Side-chain swaps in a minibinder for a Pedobacter protein

The target was an ASPIC/UnbV domain-containing protein from Pedobacter: MNLSFSEELNGKPQYFIRKIWRSLSLKIQHNDFDTFESAHRLRFNTGFSKPENGTDALSAKIHTIRRFRTHASGTIASRQWKKGMAIHLSINPGTSDYFRFAPLICCTALQQVEITWPTGSEIGLPEIRIDQRRLTPQEIDLLAINDGFDTTAAFLNYFNLNFKGVLIHWTNFSY

The starting design was a 75-residue minibinder: MTEQEKFEKEKKRKYKEYSKVAFKIAKENPGSRLGQLTPGHLEHVIQKVFKKALREAREAGKPLTLEAFLAVLLS

Folding the sequences together gives this model.
């Protein structure tokens, strides 16, 4: 099943392709990275986006958070992510610029995610539950980095509304 | 430079300055509300406080000051 990513959020580059590659096995990184970057360069006239100060500071993006899948009508789709599904890691979904940027990987786990923002407080912090367990502040910091955000602030600014959905895993980690 | 570019540059300068002050306050007061936050959560609170204080200053027709920022931060 297709899992698409944007390289920018709110006009700011996030480097998700490179962060996802860092989550893959060392064997895959060693054997396959150059092939996929070369294919990208051939098609789009540039390699995978990278920060000006190099890639050494990039953390791994080991999972993603998504709303439940919906039909065009806005109703919840019958086909949802499931453990064991093949993941097609891609950019530019539904266009002629569609590009799969990594080998096929497997959905290893699914967890429920709920983010609840306090009412009546403009400067309050959210409660985050994964599988109905309230995360500690330290676990929220970890969640942000593992989801490919450079800081907790960036993560919370992106997920700035009440949210229900799923955490899609492709490593051995879970919360 | 356009007026919008001047505004954004000055906003970034103030944010950088005021954030340093807020982190210093948190570090010097470890038992306080701010001192108990993780650095990541403190940064998020600082961003929201800065945004609120900036909006209030603009509604009052005044430039944002450190004093106004701290009043919101410590309220």
């Amino acid at each position: 099943m297709n899992l698409s990513f944007s390289e920018e959020l709110n006009g700011k580059p996030q480097y998700f392709i490179r962060k996802i590659w860092r989550s893959l096995s060392l064997k895959i990184q060693h054997n396959d990275f150059d092939t996929f970057e070369s294919a990208h360069r051939l098609r789009f006239n540039t390699g995978f986006s990278k920060p000006e100060n190099g890639t050494d500071a990039l953390s791994a993006k080991i999972h993603t958070i998504r709303r439940f899948r919906t039909h065009a009508s806005g109703t919840i789709a019958s086909r949802q992510w499931k453990k064991g599904m093949a993941i097609h890691l891609s950019i530019n979904p539904g266009t002629s610029d569609y590009f799969r940027f990594a080998p096929l990987i497997c959905c290893t786990a699914l967890q429920q995610v709920e983010i609840t923002w306090p009412t009546g407080s403009e400067i309050g912090l959210p409660e985050i539950r994964i599988d109905q367990r309230r995360l500690t502040p330290q676990e929220i910091d970890l969640l942000a980095i593992n989801d490919g955000f450079d800081t907790t602030a960036a993560f919370l600014n992106y997920f700035n509304l009440n949210f229900k959905g799923v955490l899609i895993h492709w490593t051995n980690f879970s919360y | 430079m356009t007026e919008q570019e001047k505004f954004e540059k000055e906003k970034k300068r103030k944010y950088k300055e005021y954030s340093k002050v807020a982190f210093k306050i948190a570090k010097e007061n470890p038992g306080s509300r701010l001192g108990q936050l993780t650095p990541g959560h403190l940064e998020h609170v600082i961003q929201k406080v800065f945004k609120k204080a900036l909006r209030e200053a603009r509604e009052a027709g005044k430039p944002l000051t450190l004093e106004a920022f701290l009043a919101v931060l410590l309220s």

The site on the target combined loop residues, including Trp117 and the stretch from Glu122 to Leu125, with helical residues such as Pro137, Asp141, Ala153, Leu156 and Asn157. The binder met them with its second helix and the loop just before it. Every structure and binding outcome here was computed, not measured. Each variant carried one swap in the reference, meaning the best design up to that point.

Upon swapping lysine 52 to glutamine, the complex was predicted to form far less readily. The binder's Lys52 had rested against the target's Glu122 and made a salt bridge with it, while the variant had no reliable placement. Losing the positive charge was a plausible cause, and the starting design remained the reference.

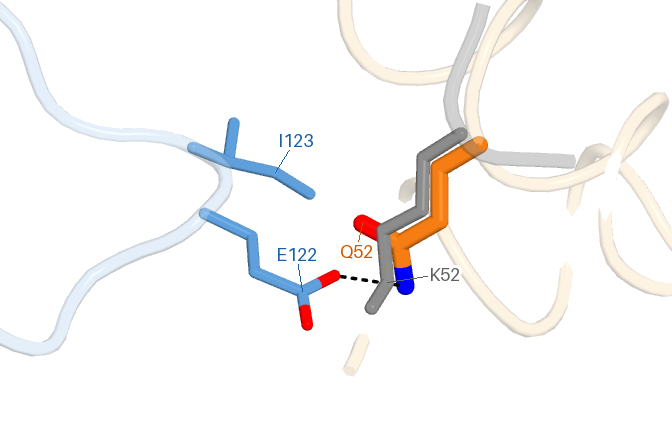
Lysine 52 to glutamine near target Glu122 and Ile123, with the old side chain in gray, the new one in orange and target residues in blue. These views use one predicted model apiece and draw its polar contacts as dashes; a bond that most other predictions lack is treated as absent in the text.

Carrying glutamate 43 to histidine, the binder was expected to engage the target much less readily. Its Glu43 had leaned on the target's Ala153. A rigid ring may have fitted that spot poorly, though the modelled complex was too uncertain to show it.

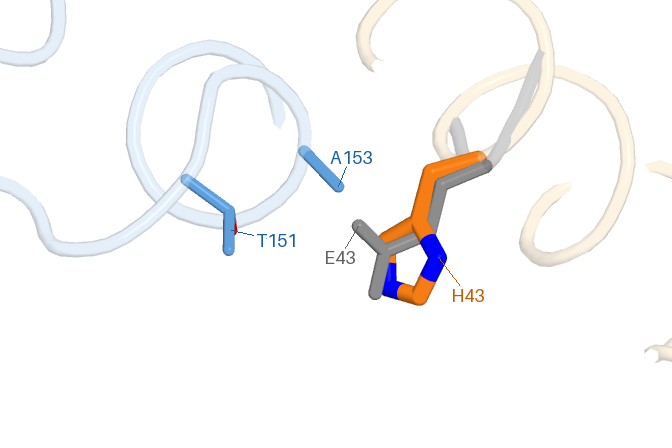
Glutamate 43 to histidine, overlaid on the reference pose, with target Thr151 and Ala153.

Against the reference, valine 49 to leucine likely lost on binding. The binder's Val49 had made a hydrophobic contact with the target's Ile123. Leucine preserved that chemistry, yet no dependable pose emerged, so the contacts left the loss unexplained.

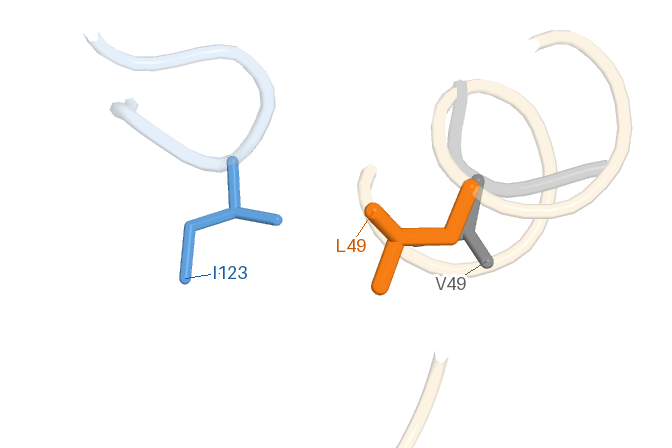
Valine 49 to leucine beside target Ile123.

Changing glutamine 47 to valine sharply lowered predicted binding. The binder's Gln47 had hydrogen-bonded to the target's Asn157. The variant could not be placed with confidence, but valine's short, nonpolar side chain had no way to make that bond, which probably contributed.

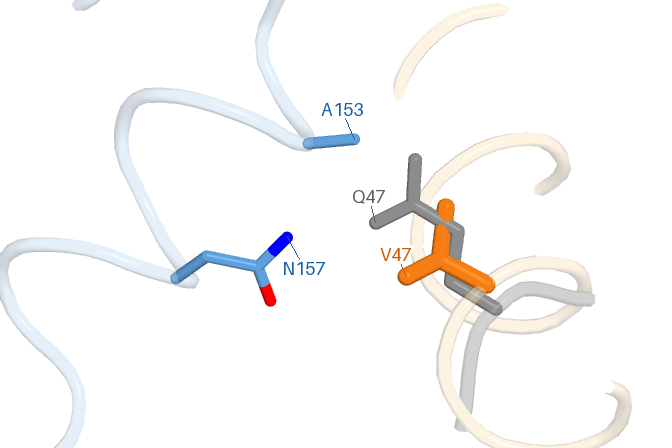
Glutamine 47 to valine with target Ala153 and Asn157.

With glutamate 43 swapped to asparagine, computed affinity fell steeply. The contact with the target's Ala153 gave way to an uncertain pose, as it had with histidine. Both replacements removed a negative charge and were less suited to a helix than glutamate, so either property might have mattered.

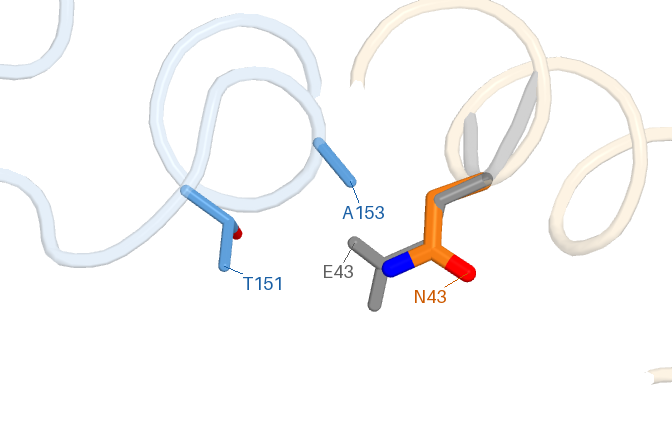
Glutamate 43 to asparagine, overlaid on the reference pose, with target Thr151 and Ala153.

Arginine 55 to lysine likely made a poorer binder than the reference. The binder's Arg55 had formed a salt bridge with the target's Glu122, and the variant's placement was unresolved. Since lysine kept the charge, arginine's reach or its broad guanidinium group may also have counted.

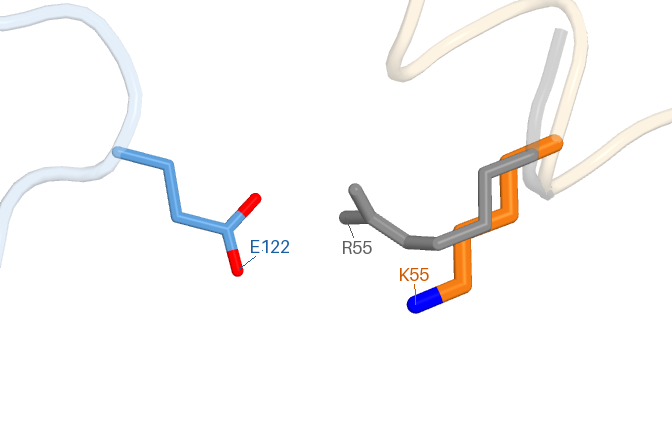
Arginine 55 to lysine beside target Glu122.

Once lysine 48 was changed to tryptophan, the modelled complex formed much less readily. The binder's Lys48 had touched the target's Ile123 and hydrogen-bonded to the backbone of Glu122. No trustworthy pose came out for tryptophan, whose large ring was perhaps too bulky to lie along this loop.

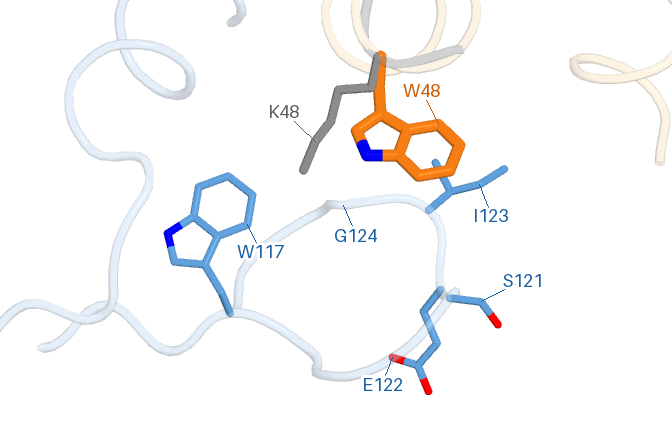
Lysine 48 to tryptophan with target Trp117 and Ser121 through Gly124.

Given the swap of glutamine 47 to histidine, the design was predicted to bind far less readily. The hydrogen bond to the target's Asn157 had no clear successor, because the pose was uncertain. Together with valine, this suggested that the position needed glutamine's particular length and amide, beyond simple polarity.

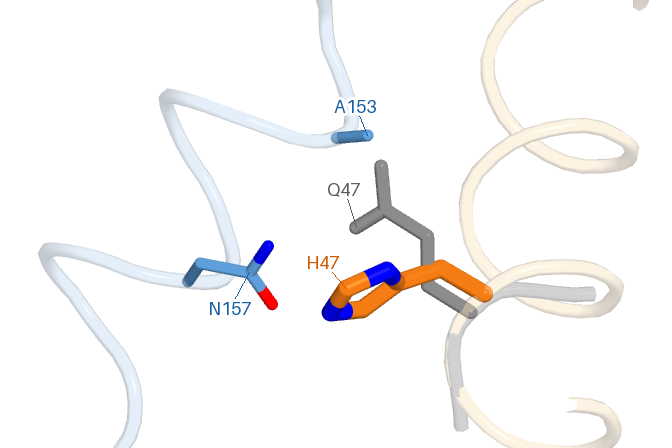
Glutamine 47 to histidine with target Ala153 and Asn157.

Compared with the reference, leucine 37 to arginine likely lost on binding by a wide margin. Leu37, in the binder's loop, had only grazed the target's Leu125, and the variant found no convincing position. So faint a contact explained little, although a charge beside that hydrophobic residue may have been costly.

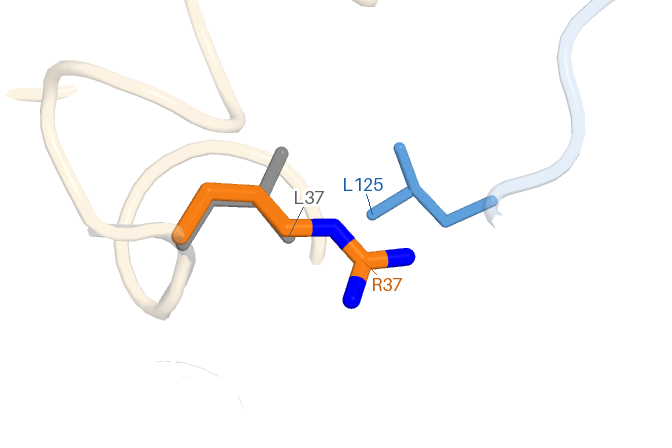
Leucine 37 to arginine near target Leu125.

Swapping arginine 55 to glutamine greatly reduced expected binding. Neutral glutamine could not replace the salt bridge to the target's Glu122, and the complex was poorly defined. The loss exceeded that with lysine, consistent with charge doing part of arginine's job and shape the rest.

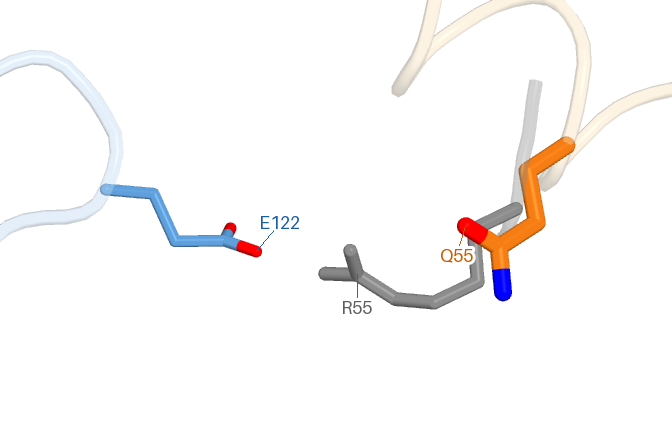
Arginine 55 to glutamine beside target Glu122.

With threonine 38 changed to arginine, predicted affinity dropped a long way. Thr38, in the binder's loop, had sat against the target's Pro137 and hydrogen-bonded to Asp141. Arginine could in principle have paired with that aspartate, but it gave no reliable pose, perhaps for lack of room. The starting design was still the reference.

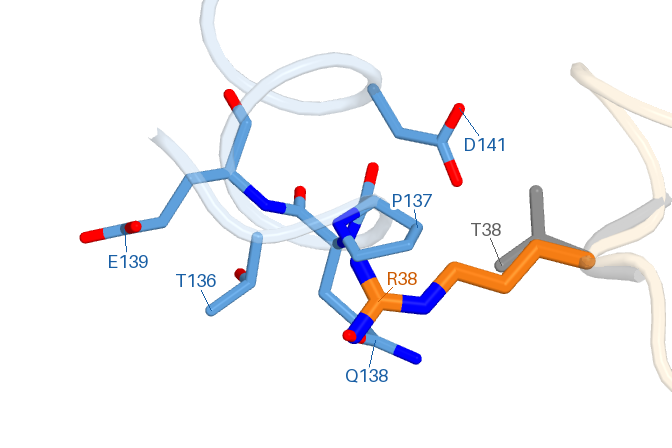
Threonine 38 to arginine, overlaid on the reference pose, with target Thr136 through Glu139 and Asp141.

Upon swapping lysine 48 to glutamine, the complex was predicted to form far more readily. The binder's Gln48 kept the contact with the target's Ile123, while its hydrogen bond moved from the backbone of Glu122 to that of Gly124. Nearby, binder His44 went from hydrogen-bonding with target Asn157 to simply resting against it. A slim, neutral amide seemed to match the loop's backbone better than lysine or tryptophan. This variant became the reference.

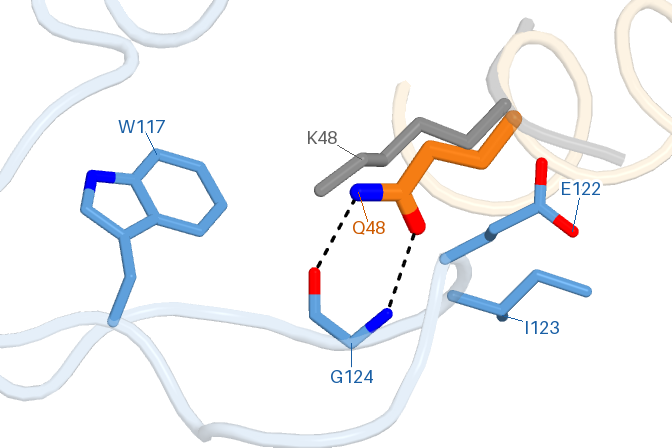
Lysine 48 to glutamine with target Trp117, Glu122, Ile123 and Gly124.

Carrying histidine 41 to leucine, the binder was expected to engage the target much more readily. Its His41 had touched the target's Leu125, Pro137 and Ile140 and hydrogen-bonded to Asp141. Leucine gave up Ile140 and the hydrogen bond, kept Leu125 and Pro137, and reached Thr152. The binder's Leu37 also settled against target Leu125. Nonpolar packing on this largely hydrophobic patch apparently outweighed the lost bond, and the swap joined Gln48 in the reference.

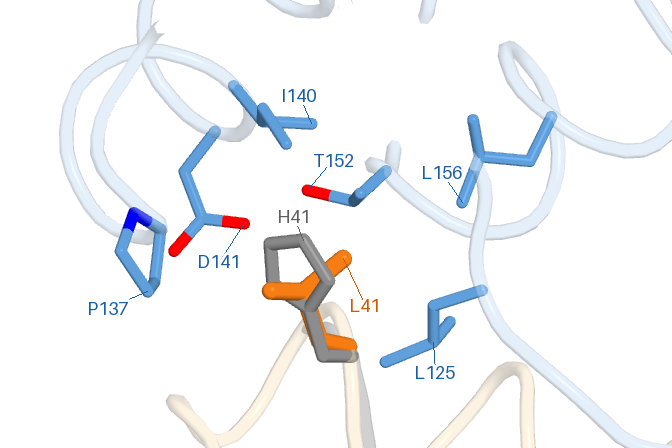
Histidine 41 to leucine with target Leu125, Pro137, Ile140, Asp141, Thr152 and Leu156.

Against that reference, histidine 44 to methionine likely won on binding. The binder's His44 by then lay against the target's Ala153, Leu156 and Asn157. Methionine retained those neighbors and added Leu125, so its flexible, nonpolar chain may have better spanned the space between the target's helix and loop. This swap was carried forward too.

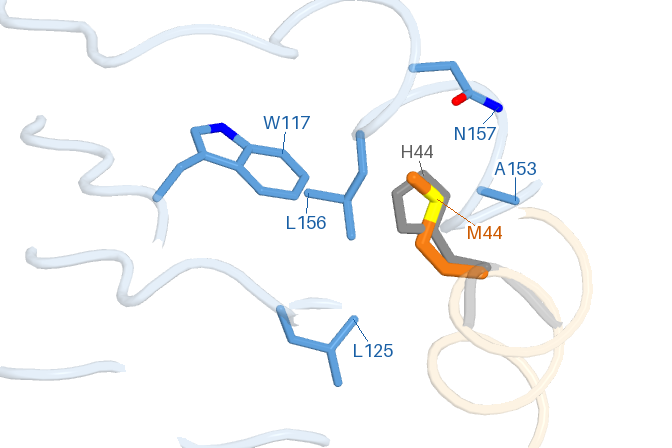
Histidine 44 to methionine with target Trp117, Leu125, Ala153, Leu156 and Asn157.

Valine 49 to tyrosine gave a binder likely on par with the reference. Tyrosine touched the target's Ile123 as valine had, while binder Leu41 lost its contact with target Thr152. The larger ring brought no evident benefit, so valine stayed. Size alone seemed unlikely to explain the earlier loss with leucine, although that swap had been made in a different reference.

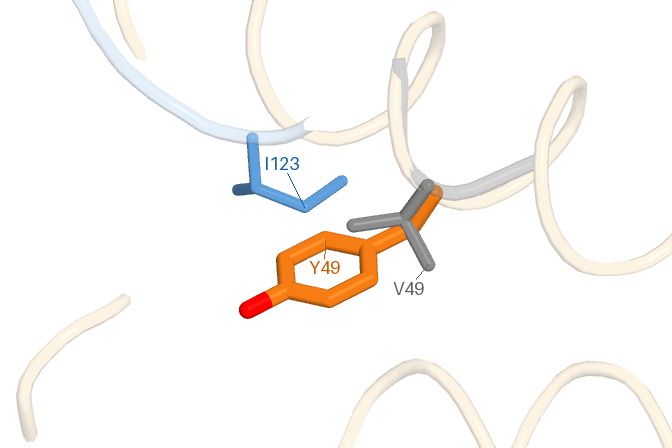
Valine 49 to tyrosine beside target Ile123.

The best design combined lysine 48 to glutamine, histidine 41 to leucine and histidine 44 to methionine. It had a confidently modelled interface and was predicted to bind far better than the start.

Its sequence was: MTEQEKFEKEKKRKYKEYSKVAFKIAKENPGSRLGQLTPGLLEMVIQQVFKKALREAREAGKPLTLEAFLAVLLS

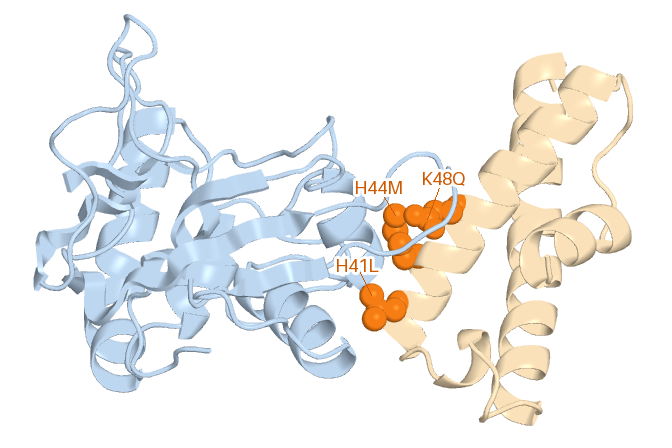
The final complex, with the target in pale blue, the binder in pale orange and the side chains that differ from the start as orange spheres.

For this target, the predictions favored a nonpolar center surrounded by well-matched polar groups. The binder's Leu37, Leu41, Met44 and Val45 gathered on the target's Leu125, with leucine at 41 and methionine at 44 both preferred to histidine. Around them, binder Gln48 hydrogen-bonded to the backbone of target Gly124, binder Gln47 to target Asn157, and binder Thr38 to target Asp141. The target's Glu122 was best served by positive charges from Lys52 and Arg55, its Ala153 by glutamate at binder position 43, and its Ile123 by either valine or tyrosine at 49.

The predictions disfavored glutamine at binder positions 52 and 55, arginine at loop positions 37 and 38, tryptophan at 48, valine or histidine at 47, and histidine or asparagine at 43. Even the conservative choices of lysine at 55 and leucine at 49 carried a predicted cost. All of those losses arose in the starting design and lacked reliable poses, so they said more about what to avoid than about why.